The target is HPr kinase/phosphorylase from Brevundimonas: MAAVHATVAARSAPFGWGGVALIGKPGCGKSDLLLRLLDAGWRLVADDYAEIFLSAGRLYAQAPPAVAGRMEVRGLGIVPRSPLPLARLVLAVTCDQGSPERLPEPERLSLSGGSLPLIRLSPLEASAPARVAAAFDRFRSGMD

The starting binder is a nanobody, numbered sequentially along its chain: EVQLVESGGGLVQAGGSLRLSCVASGITIDDRPRAWYRQPPGNERDWVATIVEERIFYADSVKGRFTVSRDNAKNTLYLQMNSLEPEDTATYYCWDNQEDIWGQGTLVTVSS

Predicted starting complex, target first:
């Protein structure tokens, strides 16, 4: 199972734990957003690389074994975190510093043989965790 | 309330086999995500296998030797371990995604 360059945090949903895949180059603020999500009660699934696979039309994510339970925190190095072993992916989020205020067209990301709703945001904005949570709630409601 | 209880561990010689069971109560074992992990003495938990709906994934170290199965009528998840090696010595845990819970573990000791 090949690793994808993504960070995954999870929140409880009626079907179990639902995940958000954070995608972006190093330095985009992805790890900072992850930390703020965790502080807001989300669970860590994978930092930096995730194993993502399709099963019965659903996408799932887990950490590669070599990095499970580890998270890089700027200024502190690698710290251990109690991870959630696996989550069903609900949406993907990518860094976007170019068009933050437009009414965006619906987008999807093709990933590992399936697809996810995709939203774009700047991870460093104060509202980013709240917008991830709002998007999570919107998209999980259409899932079984 | 919700509980997972592992059993079937014990002492076995290298090359031997064991079958571990994970019996659930308070939740139903069906197509929802479940996993086996193991914790070698003095080390962190290592992933062994994941079952999600119709797909089963194994760690490279156990592929071809370990098999996961489930019996929905008995609300039980199994781990069949063949060709056991001393490196397989660990406490084995099952995990449930919906409640993010673990069993208490069952110890497997493989002697050379």

All structures and binding outcomes here are computed rather than measured.

In round 1, the binder substitutions Pro33Lys, Thr50Lys, Asn97Asp and Asp100Leu leave the predicted hold on the target looser than that of the starting design, which remains the incumbent. Originally, Pro33 rests on target Tyr60 and Leu86, Thr50 hydrogen-bonds to target Gln62, Asn97 bonds to the backbone of target Leu86, and Asp100 forms a salt bridge with target Arg43. The variant cannot be placed reliably, and with the charge altered at all four positions, we cannot single out a cause.

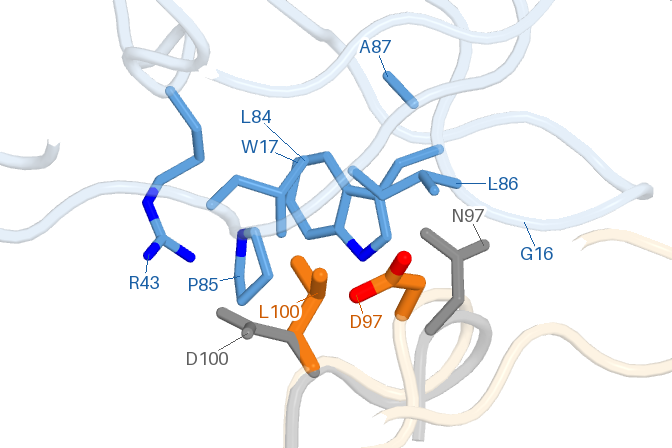
Asn97Asp and Asp100Leu are laid onto the earlier pose near target Arg43 and Leu86, with old side chains gray, new ones orange and target residues blue. These views use one predicted model apiece and draw its polar contacts as dashes; the text goes by what most predictions agree on, which may be fewer bonds.

Round 2 tries Arg55Gly, Trp95Ala, Asn97His and Asp100Phe, after which predicted affinity is lower. In the incumbent, Arg55 hydrogen-bonds to the backbone of target Leu54, and Trp95 in CDR3 covers target Pro85 and Leu86. Glycine and alanine are probably too small for these jobs, although the variant has no dependable structure to confirm it.

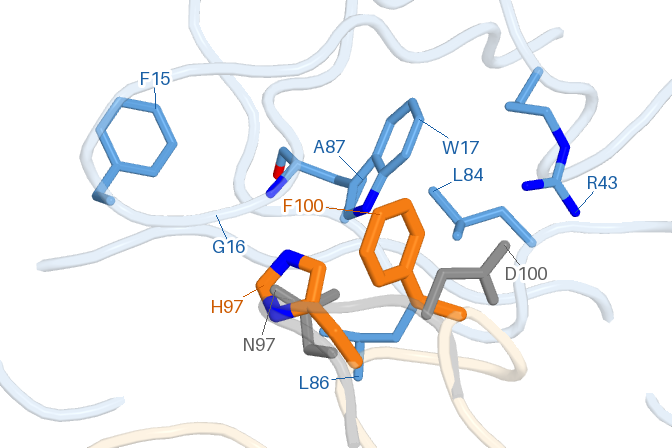
Asp100Phe and Asn97His are overlaid on the earlier pose near target Trp17, Arg43 and Leu86.

Introduce Pro33Val, Thr50Lys, Glu53Trp and Asn97Lys in round 3, and you get a decline in predicted binding. The incumbent's Glu53, in CDR2, hydrogen-bonds to target Ser55 and Tyr60 and pairs with target Arg58. Tryptophan is bulkier and uncharged, but the new binding geometry is uncertain and any of the four substitutions could be responsible.

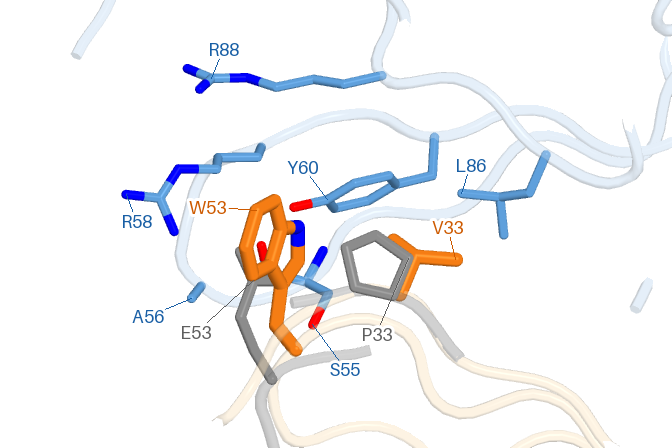
Glu53Trp and Pro33Val are overlaid on the earlier pose near target Arg58, Tyr60 and Leu86.

In round 4, Glu53Tyr, Glu54Ile and Asp100Tyr loosen the modelled hold. Binder Glu54 only grazes the target beforehand, whereas Glu53 and Asp100 each pair with a target arginine. Neutral tyrosines cannot keep those salt bridges, which is a plausible cost, though no trustworthy pose emerges.

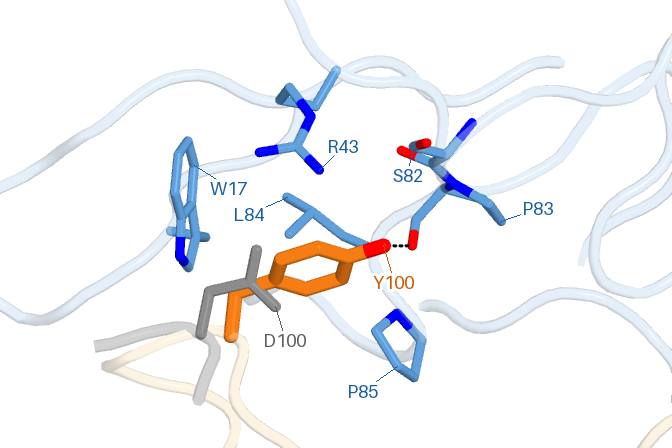
Asp100Tyr is shown with target Trp17, Arg43 and Leu84.

After Val52Phe, Gln98Glu and Asp100Glu in round 5, computed affinity is lower. The incumbent's Val52 nestles against target Phe53 and Tyr60, and its Gln98 lies on target Gly16. Phenylalanine might crowd those target rings, and a longer acid at 100 might fit less well, but the variant's placement is too uncertain to tell.

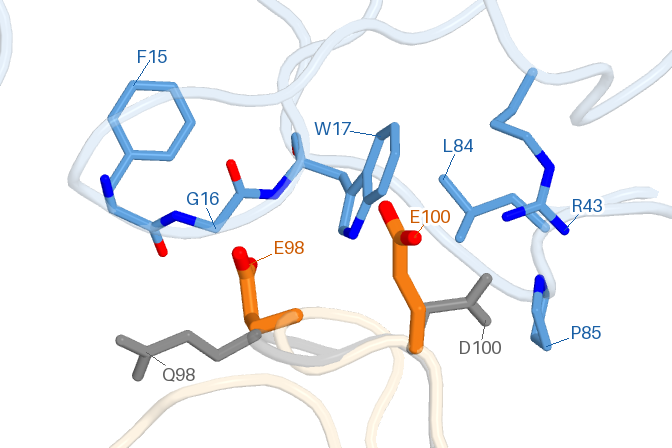
Asp100Glu and Gln98Glu are overlaid on the earlier pose near target Gly16, Trp17 and Arg43.

Round 6 brings Glu54Val, Arg55Asn and Asp100Leu, and with them a decline in predicted binding. Leucine might seem suited to target Trp17 and Leu84, which binder Asp100 touches, but it offers no charge to target Arg43. The complex is again unresolved. Every variant so far that replaces Asp100 has lost, though always with other substitutions alongside.

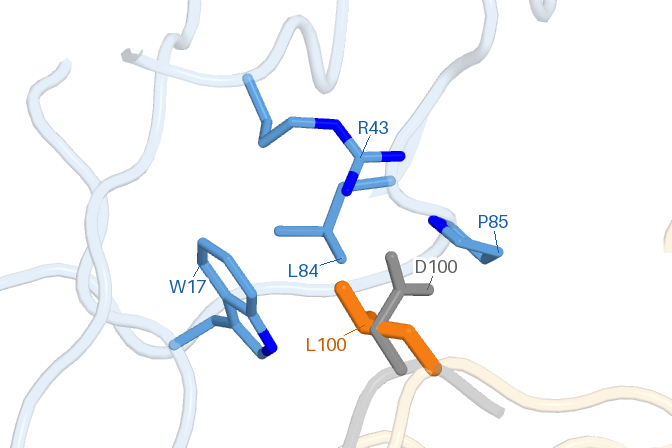
Asp100Leu is shown with target Trp17, Arg43 and Leu84.

In round 7, Phe57Lys alone leaves the predicted hold looser. This CDR2 phenylalanine lies against target Met1 and Phe53. The lysine's contacts cannot be assigned, but a charged side chain is probably a poor partner for that hydrophobic patch.

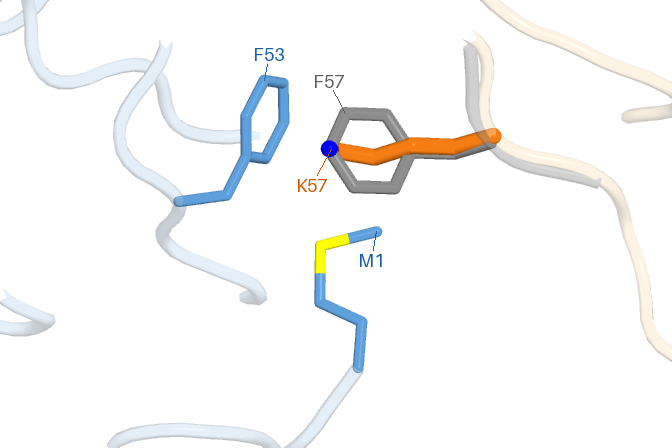
Phe57Lys is overlaid on the earlier pose beside target Met1 and Phe53.

After Trp95Asp in round 8, expected affinity is lower. A broad ring covering target Pro85 and Leu86 gives way to a small acid that is costly to take out of water. No reliable pose results, but the loss suggests that this nonpolar cover matters.

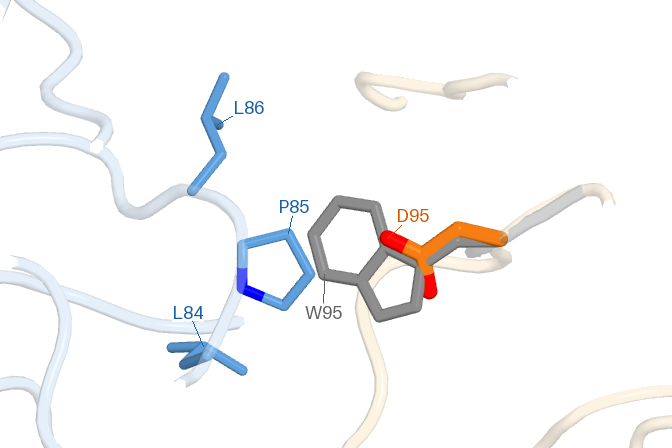
Trp95Asp is overlaid on the earlier pose beside target Pro85 and Leu86.

Introduce Arg32Asn, Glu53Asp and Gln98Arg in round 9, and you get a large improvement in predicted binding. Binder position 32 has no lasting target contact before or after. Asp53 keeps the hydrogen bond to target Ser55 and the salt bridge to target Arg58 but loses target Tyr60, while Arg98 merely brushes target Phe15, Gly16 and Trp17. These contacts do not explain the gain. All three substitutions pass into the new incumbent.

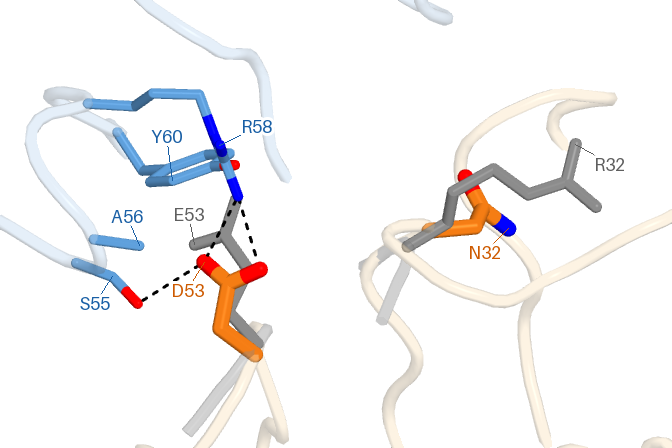
Glu53Asp and Arg32Asn are shown with target Ser55, Arg58 and Tyr60.

In round 10, Asn97Trp makes the modelled hold far tighter. The CDR3 asparagine has backbone-mediated hydrogen bonds with target Trp17 and Leu86. Tryptophan retains both and adds packing against target Phe15, Gly16, Trp17, Leu86 and Arg88. The likely lesson is that a large ring can bury a mostly nonpolar surface without sacrificing polar bonds. Trp97 is carried forward.

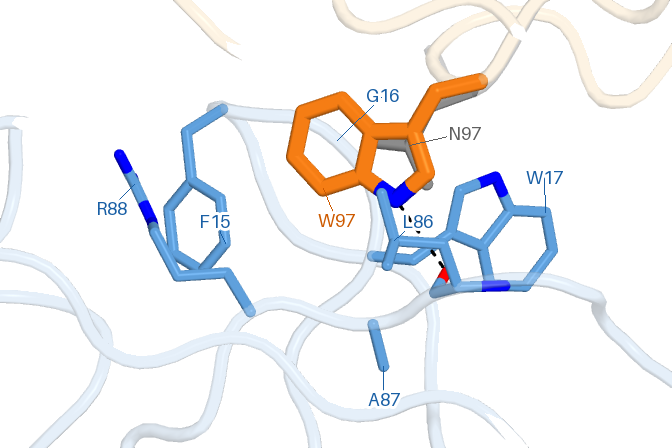
Asn97Trp is shown with target Phe15, Trp17, Leu86 and Arg88.

After Phe57Trp in round 11, predicted affinity is about the same. The larger ring touches the same target residues, Met1 and Phe53, while binder Arg55 loses its packing on target Ser55. Extra size appears to buy nothing here, and the incumbent keeps phenylalanine.

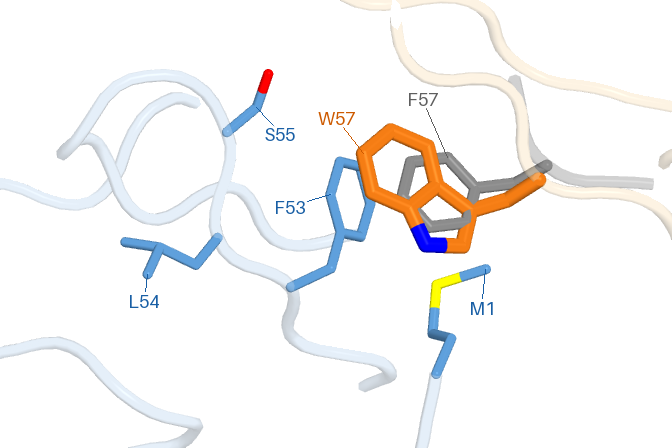
Phe57Trp is shown with target Met1, Phe53 and Ser55.

Round 12 introduces Val52Thr, Asp53Asn, Arg55Met and Arg98Gln, and computed binding declines steeply. Thr52 gives up packing on target Tyr60, Asn53 loses the salt bridge to target Arg58, Met55 loses the bond to the backbone of target Leu54, and Gln98 lacks the hydrogen bonds that the incumbent's Arg98 now makes with target Phe15 and Trp17. New contacts from binder Pro33 and Glu54 apparently cannot compensate. The blame cannot be divided among the four.

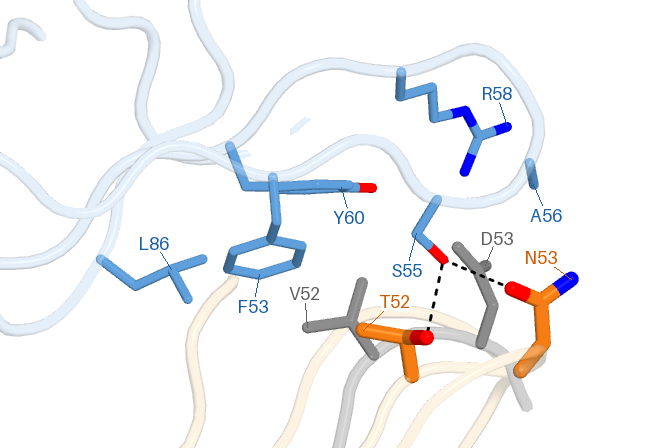
Val52Thr and Asp53Asn are shown with target Phe53, Ser55, Arg58 and Tyr60.

In round 13, Phe57Leu leaves the predicted hold about as it was, and the incumbent stands. Leucine still meets target Met1 and Phe53. Taken with the lysine and tryptophan results, this suggests that the position needs hydrophobic character but not necessarily a ring.

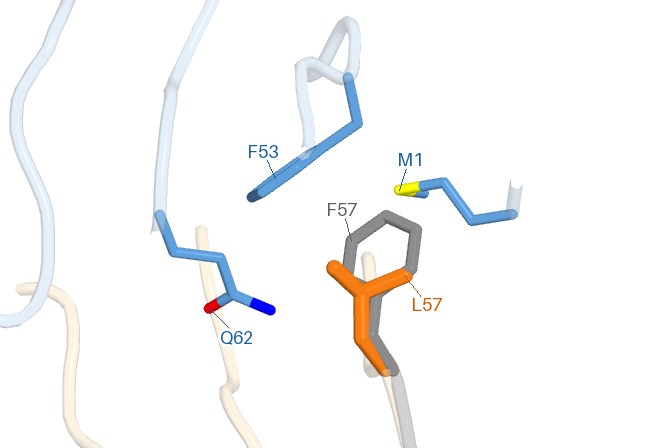
Phe57Leu is shown with target Met1, Phe53 and Gln62.

After Arg98Ile in round 14, modelled affinity is lower. Arginine hydrogen-bonds to the backbone of target Phe15 and, through its own backbone, to target Trp17, whereas isoleucine only skims this stretch. A long hydrogen-bond donor probably suits the exposed backbone better than a branched hydrocarbon does.

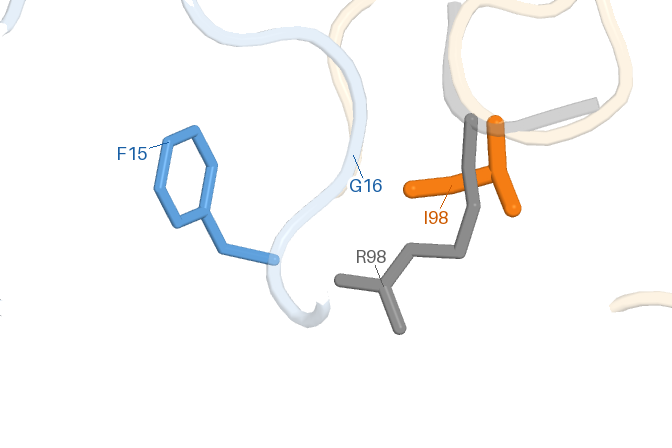
Arg98Ile is shown with target Phe15 and Gly16.

Introduce Asp30Gly, Arg34His, Asp53Arg and Phe57Leu in round 15, and predicted binding improves. Binder positions 30 and 34 make no persistent target contact in either form. Arg53 rests on target Ala56 but gives up the bond to target Ser55 and puts a like charge beside target Arg58, where there was a salt bridge. Leu57, neutral when tried alone, keeps its partners. Binder Thr50 and Arg55 gain packing on target Leu86 and Phe53, respectively, yet the contacts do not clearly explain the result. All four substitutions join the incumbent, with none individually credited.

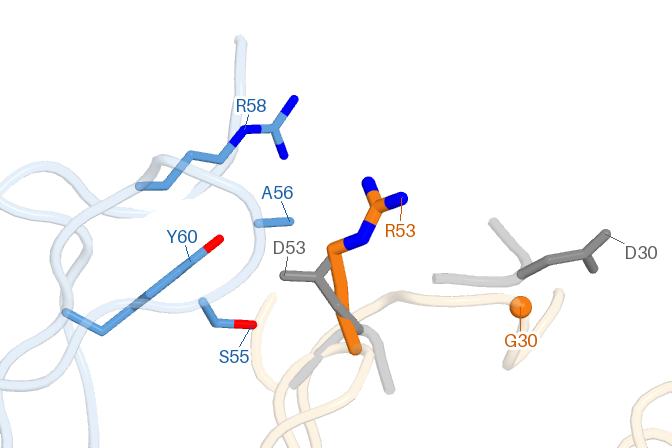
Asp53Arg and Asp30Gly are shown with target Ser55, Ala56 and Arg58.

In round 16, Asp100Glu loosens the computed hold. Glutamate keeps the salt bridge with target Arg43 and the contact with target Trp17 but leaves target Leu84, and binder Trp102 comes away from target Pro85. Since the charge is unchanged, the extra methylene probably disturbs a close fit.

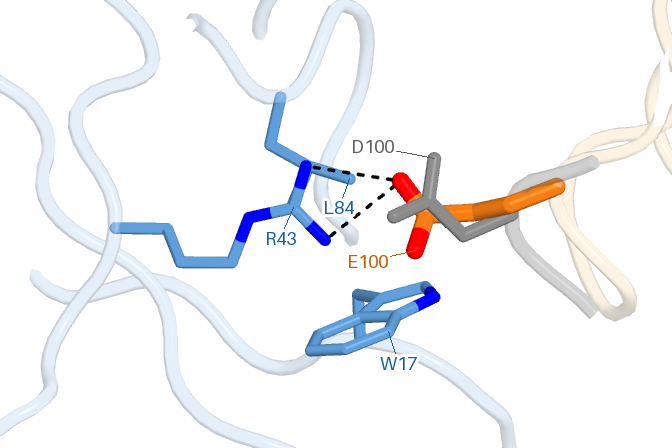
Asp100Glu is shown with target Trp17, Arg43 and Leu84.

After Thr50Asp in round 17, predicted affinity is far lower. Threonine both hydrogen-bonds to target Gln62 and leans on target Leu86, while aspartate hardly reaches the former and leaves the latter. Nearby contacts also rearrange, with binder Trp47 losing target Gln62 and binder Arg55 losing its bond to target Leu54. A charge seems poorly tolerated in this partly nonpolar spot.

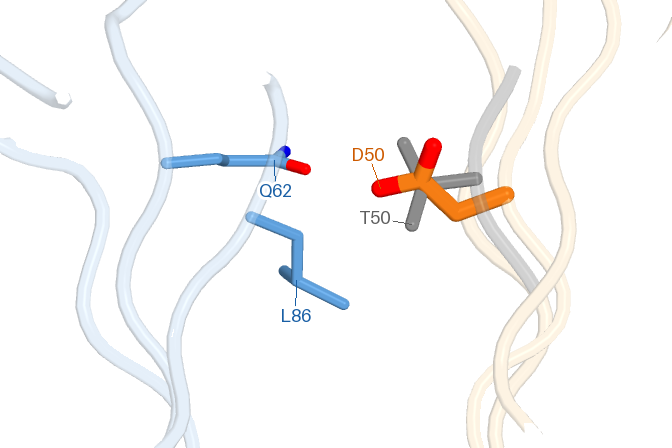
Thr50Asp is shown with target Gln62 and Leu86.

Round 18 introduces Glu54Ser, Leu57Ser and Arg98Lys, giving a decline in expected binding. Ser54 lacks the hydrogen bonds that the incumbent's Glu54 now makes to target Ser55 and Ala56, and Ser57 abandons target Met1 and Phe53. Lys98 touches target Phe15 but does not reproduce arginine's bonds to the backbone of target Pro14 and Phe15. The salt bridge from binder Glu44 to target Arg70 also disappears. Any of these losses may contribute.

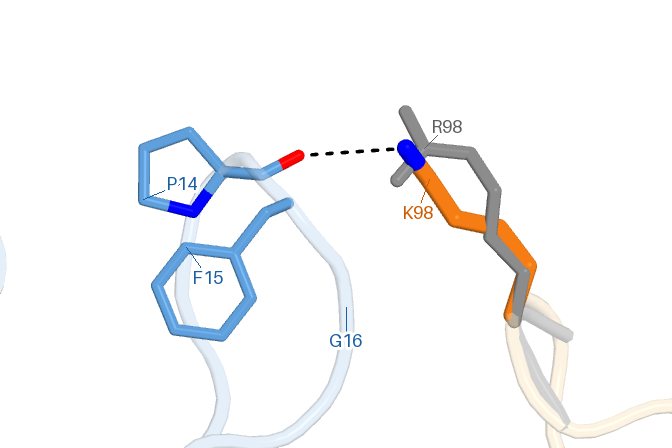
Arg98Lys is shown with target Pro14, Phe15 and Gly16.

The best design is the incumbent from round 15, carrying Asp30Gly, Arg32Asn, Arg34His, Glu53Arg, Phe57Leu, Asn97Trp and Gln98Arg relative to the start. Its interface is modelled confidently, and it is predicted to bind far better than the starting nanobody.

Its sequence is: EVQLVESGGGLVQAGGSLRLSCVASGITIGDNPHAWYRQPPGNERDWVATIVRERILYADSVKGRFTVSRDNAKNTLYLQMNSLEPEDTATYYCWDWREDIWGQGTLVTVSS

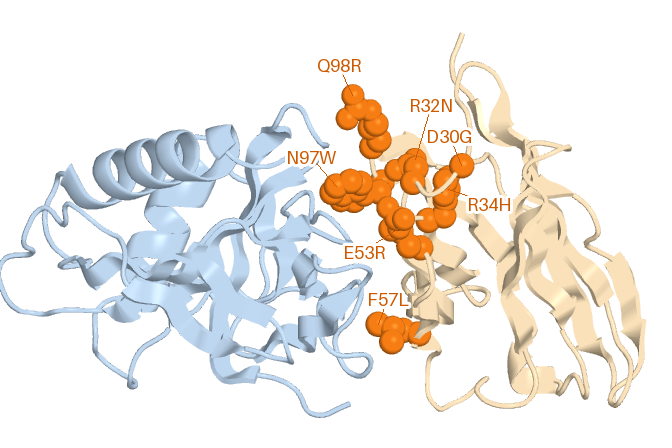
The whole final complex shows the target in pale blue and the binder in pale orange, with side chains that differ from the start as orange spheres.

Against this target, the predictions favor tryptophans at binder positions 95 and 97, covering target Pro85, Leu86 and the stretch from Phe15 to Trp17. Beside them, they favor arginine at 98 to bond with the target backbone, and the short acid aspartate at 100 to pair with target Arg43. In CDR2, they favor small, neutral threonine at 50 and a hydrophobic residue at 57, where leucine, phenylalanine and tryptophan serve about equally. Binder Val52, Glu54 and Arg55 look worth keeping, though none is tested alone, and position 53 appears in improved designs with either charge. The predictions argue against an acid at 50 or 95, lysine at 57, isoleucine at 98 and a longer acid at 100.